The target is the UPF0637 protein SAMN05421668_105155 from Halolactibacillus.

Target sequence: MTSTTFTQEDFEIFTIDGLTPRMAALKNTLQPKLRTIGDRIKNQLQEHLDTPLYLHVAKHQRRTVNPPIDSWFALSTNKRGYKKHPHFEVGLFNDRLFIYFALMHNVPDKAKLAQHLIDYQSVFDALDSSYVYALDHYDKEAYSLDTLNNQALAYFRKTKKADFLIGKQLTKQETIRMTSSDFDRFVLDTFTALLPLYFETTLAQMK

Starting nanobody, numbered sequentially along the chain: DVQLQASGGGSVQAGGSLRLSCVASQNPSSFYLIGWYRQVPGSQRERVALILDGRLIYAGSVEGRFTISRDNAKNSIYLQMNNLKPEDSAVYYCRAFNGRFYWGQGTQVTVSS

Here is the predicted structure of the unmutated complex.
């Protein structure tokens, strides 16, 4: 099956000057593509979960001044929104693609979730040195998982604005060279390795 | 590659007991998650009982009646199902995760009223 893939032009949307022109390009080309690829990934990840997944595509509807520097789709068990729930996401900056499990700063009981991860760090055992984490979703730079420690998790726990994002990044060039089949496999392998984080944060929210 | 083989299903009257076994091709403690799911035709598989990083997790509908256990020497996990109810009728699957998911074949449990 021939399928939609991310191209160099998709990444270059984030170099378009001005809010109105960038939003037009996002709406006309990238957002439909995010939906198509996101539906494809959702259907495949769904096979491994015992709850329905819902696709959300970033709309950027509240932007009034600065153009978006990234865009993404999210997969969440919550039908109506994703940002306040543990979720999976795939998105683009101008020079890279990110594939993350995400705990945003505004997730309910963030400190409880962070403490749970501190207590059950075996969630990271299947993740090798190619994995990265970030503590700020506005920052495209991420750190090697090898540097993750209790100080970083404690920072996530106590700092109101801190996020916890973990997964992989691909350069633009790595991304555009992949077939849709290779891309889907790479994303699904990444999300599957991150499922312990999903299981543990879901469990911690239920307590 | 991991192989899981479930057994021990059967028919029983309500109030009765059954014990399911799942033999793994490797030590059950090597899995982050190992345990039991069940499926009624037309529904999604649902979690029944898990050993999640050494912690025992039960669905609310079975807590107090079912007990999951592990015998690493026999590469096995068990589900002791007591006080069975007709709504426990399902195909039961063992499942494991160690960075990849593995499913066993199902074993049918039928509880008659």
């Amino acid at each position: 099956m021939t399928s939609t893939t991310f191209t160099q032009e998709d990444f270059e949307i984030f170099t378009i000057d001005g809010l109105t022109p960038r939003m037009a390009a996002l709406k006309n080309t990238l957002q439909p593509k995010l939906r198509t690829i996101g539906d494809r990934i959702k259907n495949q990840l769904q096979e491994h979960l015992d709850t329905p997944l819902y696709l959300h595509v970033a709309k950027h509807q509240r932007r009034t001044v600065n153009p978006p520097i990234d865009s993404w789709f999210a997969l969440s068990t919550n039908k109506r929104g994703y940002k306040k729930h543990p979720h999976f996401e795939v998105g683009l900056f101008n020079d890279r693609l990110f594939i993350y499990f995400a705990l945003m700063h505004n997730v309910p009981d963030k400190a409880k979730l962070a403490q749970h991860l501190i207590d059950y760090q075996s969630v990271f055992d299947a993740l090798d040195s190619s994995y990265v984490y970030a503590l700020d979703h506005y920052d495209k730079e991420a750190y090697s998982l090898d540097t993750l420690n209790n100080q970083a998790l404690a920072y996530f726990r106590k700092t109101k604005k801190a996020d916890f994002l973990i997964g992989k990044q691909l350069t633009k060039q790595e991304t555009i060279r992949m077939t849709s089949s290779d891309f889907d496999r790479f994303v699904l392998d990444t999300f599957t390795a991150l499922l312990p984080l999903y299981f543990e944060t879901t469990l911690a929210q239920m307590k | 590659d991991v192989q899981l083989q479930a057994s021990g299903g059967g028919s029983v009257q309500a109030g009765g007991s059954l014990r399911l076994s799942c033999v793994a091709s490797q030590n059950p403690s090597s899995f982050y998650l190992i345990g039991w799911y069940r499926q009624v035709p037309g529904s999604q598989r649902e979690r029944v009982a898990l050993i999640l990083d050494g912690r025992l997790i039960y669905a609310g509908s079975v807590e107090g009646r079912f007990t999951i256990s592990r015998d690493n020497a026999k590469n096995s996990i068990y589900l002791q199902m007591n006080n069975l109810k007709p709504e426990d009728s399902a195909v039961y699957y063992c499942r494991a995760f160690n960075g990849r998911f593995y499913w066993g074949q199902g074993t049918q449990v039928t509880v008659s009223s």

All structures and binding effects described here are computed, not measured.

## Mutant 1: Leu52Tyr

We begin with Leu52Tyr in the binder's CDR2, and the result is a looser predicted binder than the parent sequence. Leu52 rests against the target's Phe199. The mutant has no reliable placement on the target, so we can only infer that a larger, hydroxyl-bearing ring fits this hydrophobic contact poorly.

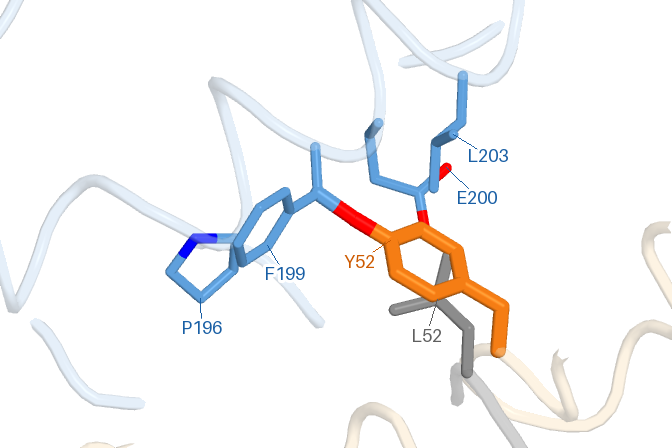
Leu52Tyr near target Phe199, Glu200 and Leu203, with the old side chain gray, the new one orange and target residues blue. Dashes in these pictures mark polar contacts in a single prediction; a bond that most other predictions lack is treated as absent in the text.

## Mutant 2: Arg55Glu

With Arg55Glu, also in CDR2, predicted affinity decreases. Arg55 lies against target Tyr120 and forms a salt bridge with target Glu200. The mutant's position is uncertain, but reversing the charge would replace that attraction with repulsion, where the binder's Asp53 already sits close to Glu200.

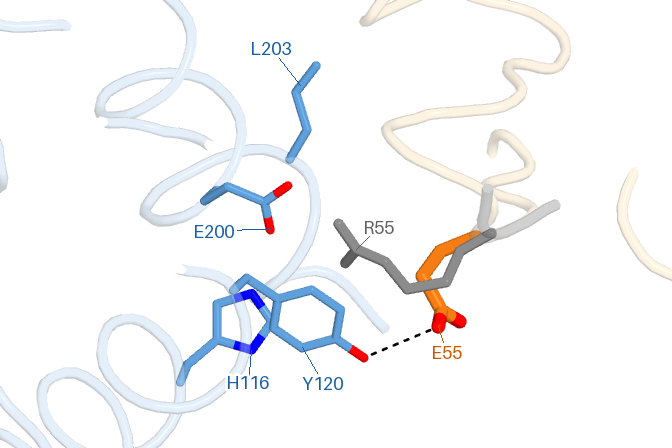
Arg55Glu with target Tyr120 and Glu200.

## Mutant 3: Arg55His and Arg95Met

The calculation places Arg55His with Arg95Met below the parent sequence, and finds no dependable complex. Histidine is shorter than arginine and mostly neutral, a poor substitute in the Glu200 salt bridge. Methionine cannot supply the hydrogen bond that CDR3's Arg95 donates to the backbone of target His48. We cannot separate the two effects.

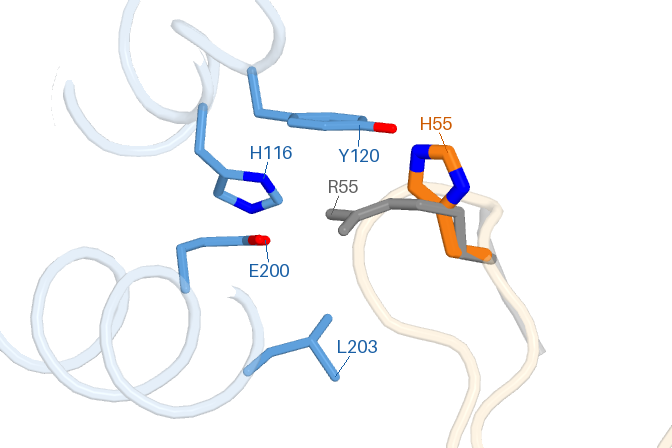
Arg55His, overlaid on the parent's pose, with target Tyr120 and Glu200.

## Mutant 4: Tyr32His

According to the structural model, Tyr32His in CDR1 decreases binding. Tyr32 touches target Ser122, Val123, Pro196 and Glu200, and hydrogen-bonds to Glu200. No convincing arrangement emerges for histidine, whose smaller ring probably cannot both cover this surface and reach the carboxylate.

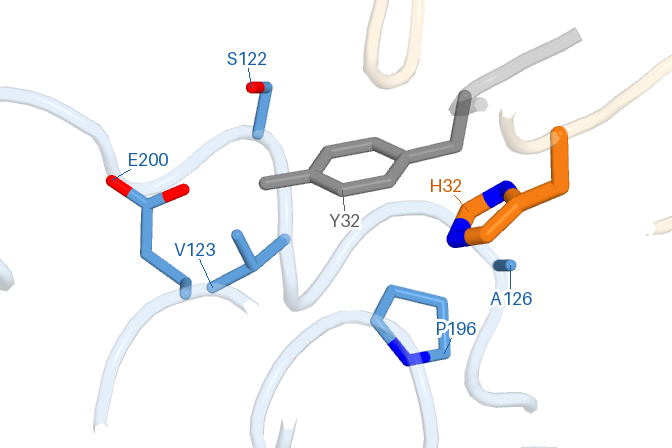
Tyr32His with target Ser122, Val123, Pro196 and Glu200.

## Mutant 5: Tyr32Leu and Leu33Phe

Together, Tyr32Leu and Leu33Phe are predicted to destabilize the complex, whose geometry becomes uncertain. Leucine at 32 is hydrophobic but cannot hydrogen-bond to Glu200. Next door in CDR1, phenylalanine adds bulk where Leu33 meets target Phe199. Either swap could be responsible.

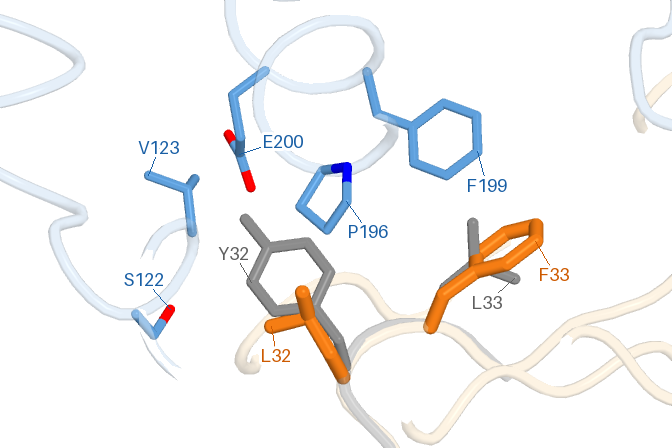
Tyr32Leu and Leu33Phe, overlaid on the parent's pose, with target Pro196, Phe199 and Glu200.

## Mutant 6: Tyr32Arg and Arg95Phe

Once Tyr32Arg and Arg95Phe are made, the modelled interaction is undermined. The pair removes both the ring lying against target Val123 and Pro196 and the side chain that bonds to the His48 backbone. Without a trustworthy structure, we cannot tell whether anything replaces those contacts.

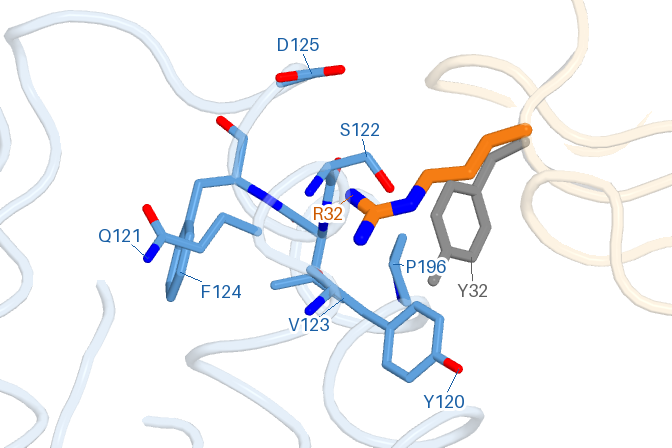
Tyr32Arg, overlaid on the parent's pose, with target Ser122, Val123 and Pro196.

## Mutant 7: Tyr32Arg

Now Tyr32Arg is evaluated alone, and it gives a looser predicted binder than the parent sequence. Arginine could in principle pair with Glu200, yet the mutant finds no well-defined position. A hydrogen-bond donor is apparently not enough here; the flat ring against Val123 and Pro196 probably matters too.

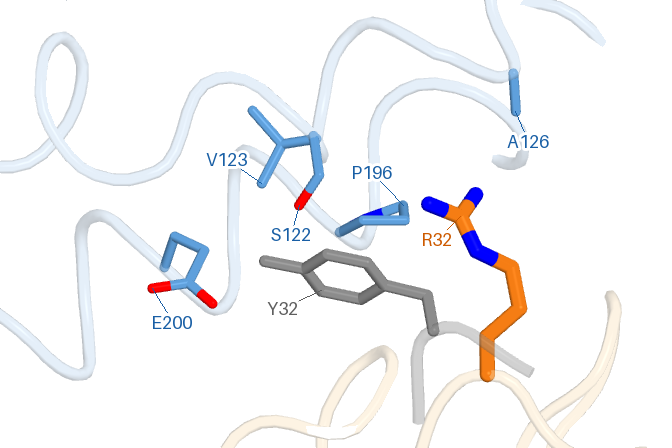
Tyr32Arg with target Ser122, Val123, Pro196 and Glu200.

## Mutant 8: Tyr32Glu and Phe97Met

In the event of Tyr32Glu plus Phe97Met, affinity is expected to fall. Glutamate would bring negative charge toward Glu200, while methionine removes the CDR3 ring that sits on target Thr192 and Pro196. The complex is too uncertain to show new contacts, and neither swap is isolated.

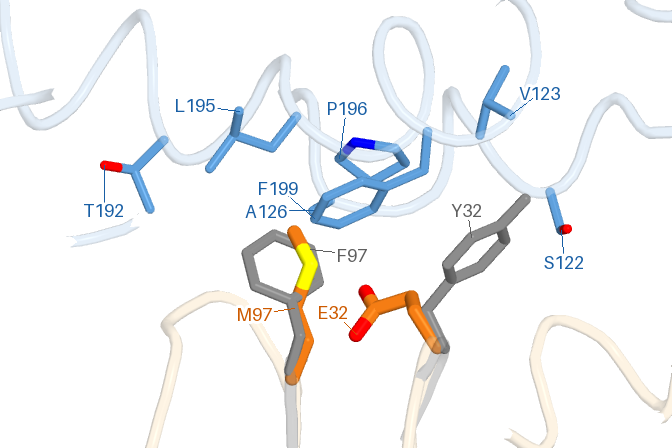
Tyr32Glu and Phe97Met, overlaid on the parent's pose, with target Val123, Thr192, Pro196 and Phe199.

## Mutant 9: Tyr32Asn and Arg95His

The prediction puts Tyr32Asn with Arg95His below the parent sequence, again without a settled binding mode. Both new side chains can form hydrogen bonds, but their shorter reach may leave target Glu200 and the His48 backbone unpartnered. Their separate contributions are unknown.

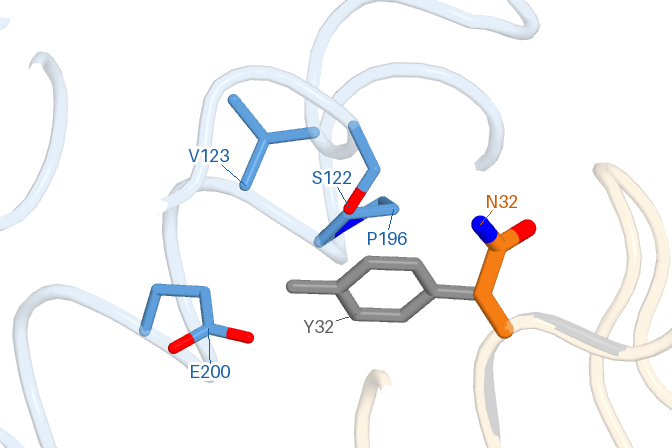
Tyr32Asn, overlaid on the parent's pose, with target Ser122, Val123, Pro196 and Glu200.

## Mutant 10: Leu33Tyr

In the model, Leu33Tyr reduces binding. Leu33's partner is target Phe199, and two aromatic rings can pack well if there is room. The mutant cannot be positioned reliably, which suggests either crowding or a badly placed hydroxyl.

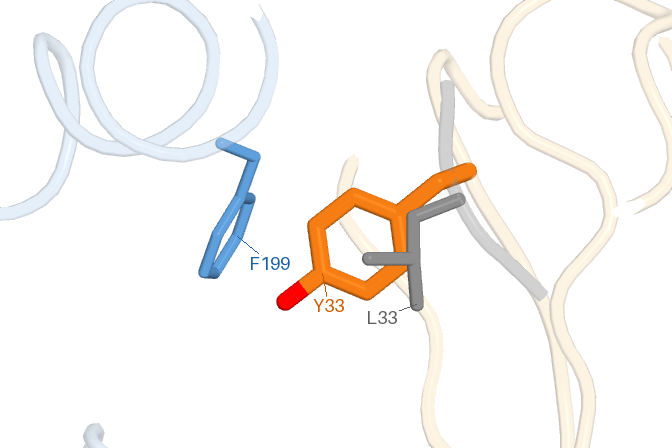
Leu33Tyr beside target Phe199.

## Mutant 11: Leu33Phe

The computed outcome of Leu33Phe alone is a less stable complex, with no clear orientation. Phenylalanine lacks tyrosine's hydroxyl, so the two mutants together point to the ring's size or shape as the difficulty beside Phe199.

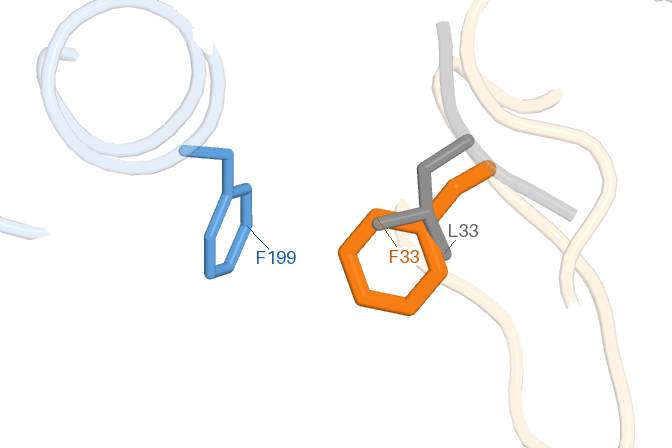
Leu33Phe beside target Phe199.

## Mutant 12: Phe97Tyr

Once Phe97Tyr is made in CDR3, the predicted interaction is strengthened. Phe97 lies on target Thr192 and Pro196. Tyr97 hydrogen-bonds to the Thr192 backbone and nestles against Leu195, Pro196 and Phe199. The hydroxyl plausibly anchors the ring along this hydrophobic helix face.

Elsewhere, the binder's Tyr32, Gln44 and Leu52 gain contacts with target Phe199, Pro52 and Ala204, respectively. Its Ile57 loses target Leu203, and its Phe101 loses Thr192. This mutant becomes the parent sequence.

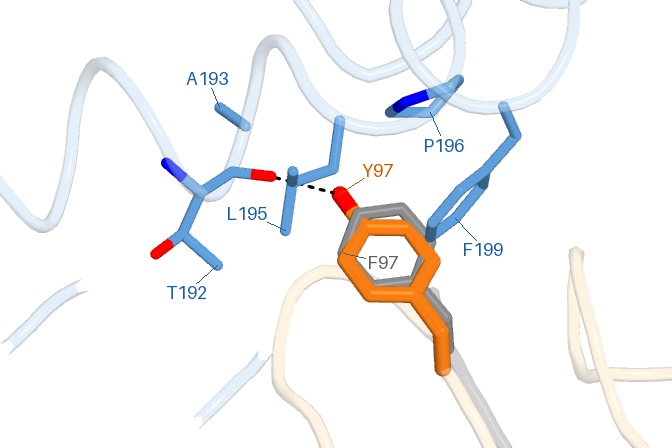
Phe97Tyr with target Thr192, Leu195, Pro196 and Phe199.

## Mutant 13: Leu33Phe

Here Leu33Phe is evaluated with Tyr97 present, and the predicted binder is far looser than the parent sequence. Leucine still touches Phe199 in the parent, while the mutant again has no credible placement. The change at 97 apparently makes no room for a ring at 33.

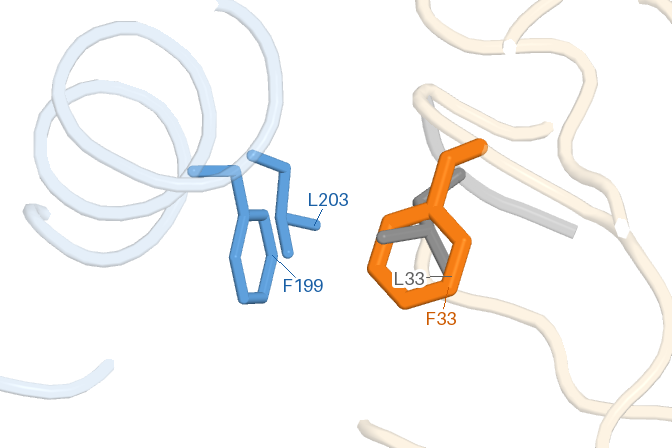
Leu33Phe with target Phe199 and Leu203.

## Mutant 14: Phe101Met

With Phe101Met in CDR3, predicted affinity increases greatly. Phe101 contacts target His48, Leu195 and Phe199; Met101 keeps His48 and Phe199 but gives up Leu195. The contacts alone do not explain so large a gain. Perhaps a flexible hydrophobic chain fits more easily, since Tyr97 also leans on Leu195 and Phe199. Met101 joins Tyr97 in the parent sequence.

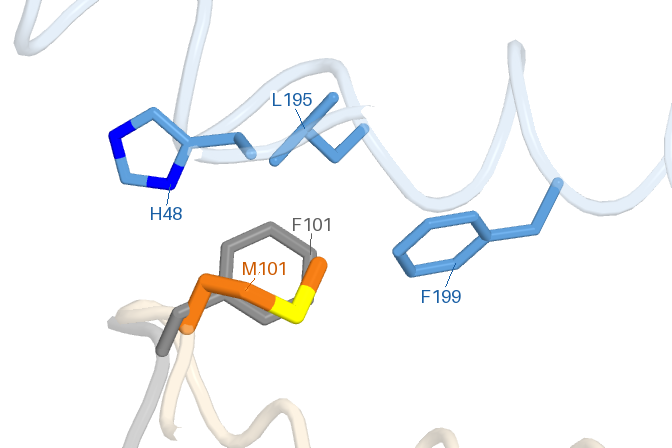
Phe101Met with target His48, Leu195 and Phe199.

## Mutant 15: Gly99Lys

The calculation places Gly99Lys, in CDR3, about level with the parent sequence. Gly99 only grazes target Thr192, and lysine merely brushes Thr192 and Ala193. The added charge probably stays in solvent at the rim of the interface. The parent keeps its glycine.

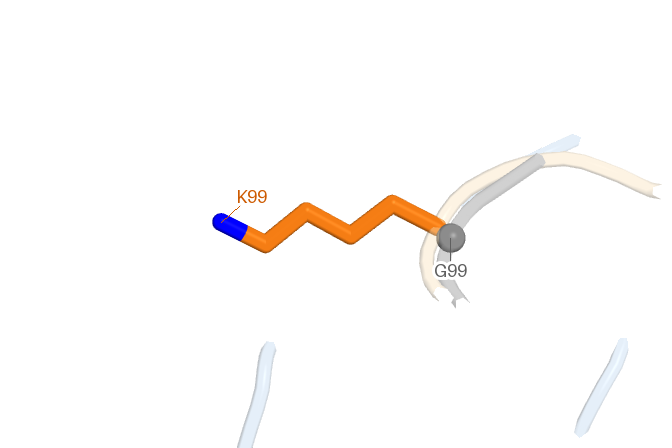
Gly99Lys, with no target residue near enough to be drawn.

## Mutant 16: Tyr32Arg

According to the model, Tyr32Arg on the current parent sequence sharply decreases binding. Tyr32 here lies against Ser122, Pro196 and Glu200 and retains its hydrogen bond to Glu200. With arginine, the binding mode is again unresolved. The CDR3 swaps do not seem to have made this ring dispensable.

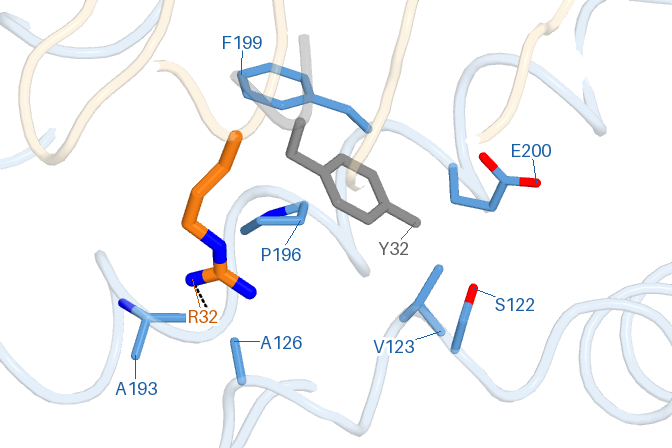
Tyr32Arg with target Ser122, Val123, Pro196 and Glu200.

## Mutant 17: Ile57Val and Arg95Pro

The predicted outcome of Ile57Val with Arg95Pro is a more stable complex. In CDR2, Ile57 touches target Ala204, whereas the smaller Val57 touches Met206. Pro95 gives up arginine's hydrogen bond to the His48 backbone and makes no consistent target contact.

Meanwhile, the binder's Arg45 gains contact with target Asp50, its Arg47 hydrogen-bonds to Thr202, and its Leu50 meets Met206, while its Leu52 leaves Ala204. The nanobody may have shifted enough to engage more of its framework, but neither swap can be credited alone. Both are carried forward.

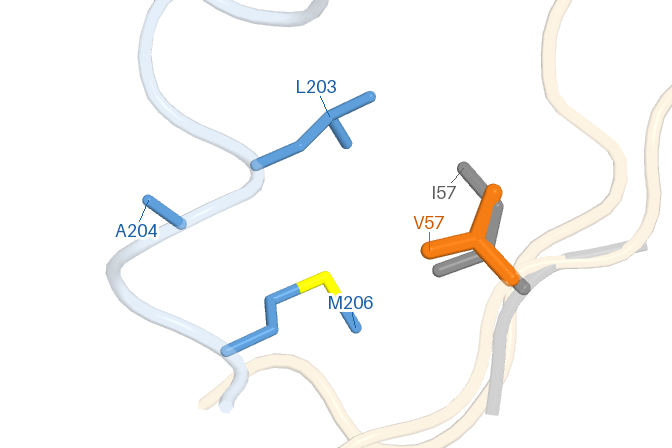
Ile57Val with target Leu203, Ala204 and Met206.

## The resulting nanobody

The best design carries Ile57Val, Arg95Pro, Phe97Tyr and Phe101Met. It is predicted to bind far better than the starting nanobody, and its interface is modelled with confidence.

Final sequence: DVQLQASGGGSVQAGGSLRLSCVASQNPSSFYLIGWYRQVPGSQRERVALILDGRLVYAGSVEGRFTISRDNAKNSIYLQMNNLKPEDSAVYYCPAYNGRMYWGQGTQVTVSS

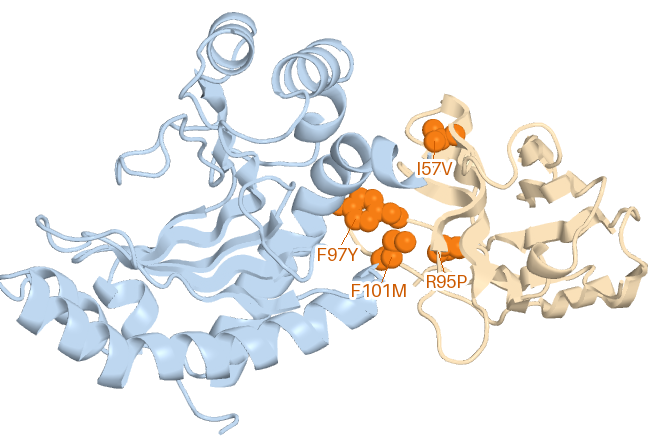
The whole final complex, with the target pale blue, the binder pale orange and side chains that differ from the start as orange spheres.

## What this target wants

The predictions favor hydrophobic coverage of the target's helical surface from Thr192 to Met206, especially around Phe199. On the binder, this means leucines at 33 and 52, methionine at 101, and tyrosine at 97, where a ring and a hydrogen bond to the target backbone work together. Binder Leu50 and Val57 cover Met206.

They also favor polar partners for target Glu200: tyrosine at 32, which packs as well as hydrogen-bonds, and arginine at 55 for the salt bridge. The framework adds a salt bridge from Arg45 to target Asp50 and a hydrogen bond from Arg47 to target Thr202, though neither position is tested by a swap.

The predictions argue against rings at 33, tyrosine at 52, reversing the charge at 55 and every replacement tried at 32. Lysine at 99 makes little difference. The hydrogen bond from Arg95 appears expendable, at least when proline there accompanies Val57; the other swaps at 95 fare worse, but always alongside a change at 32 or 55.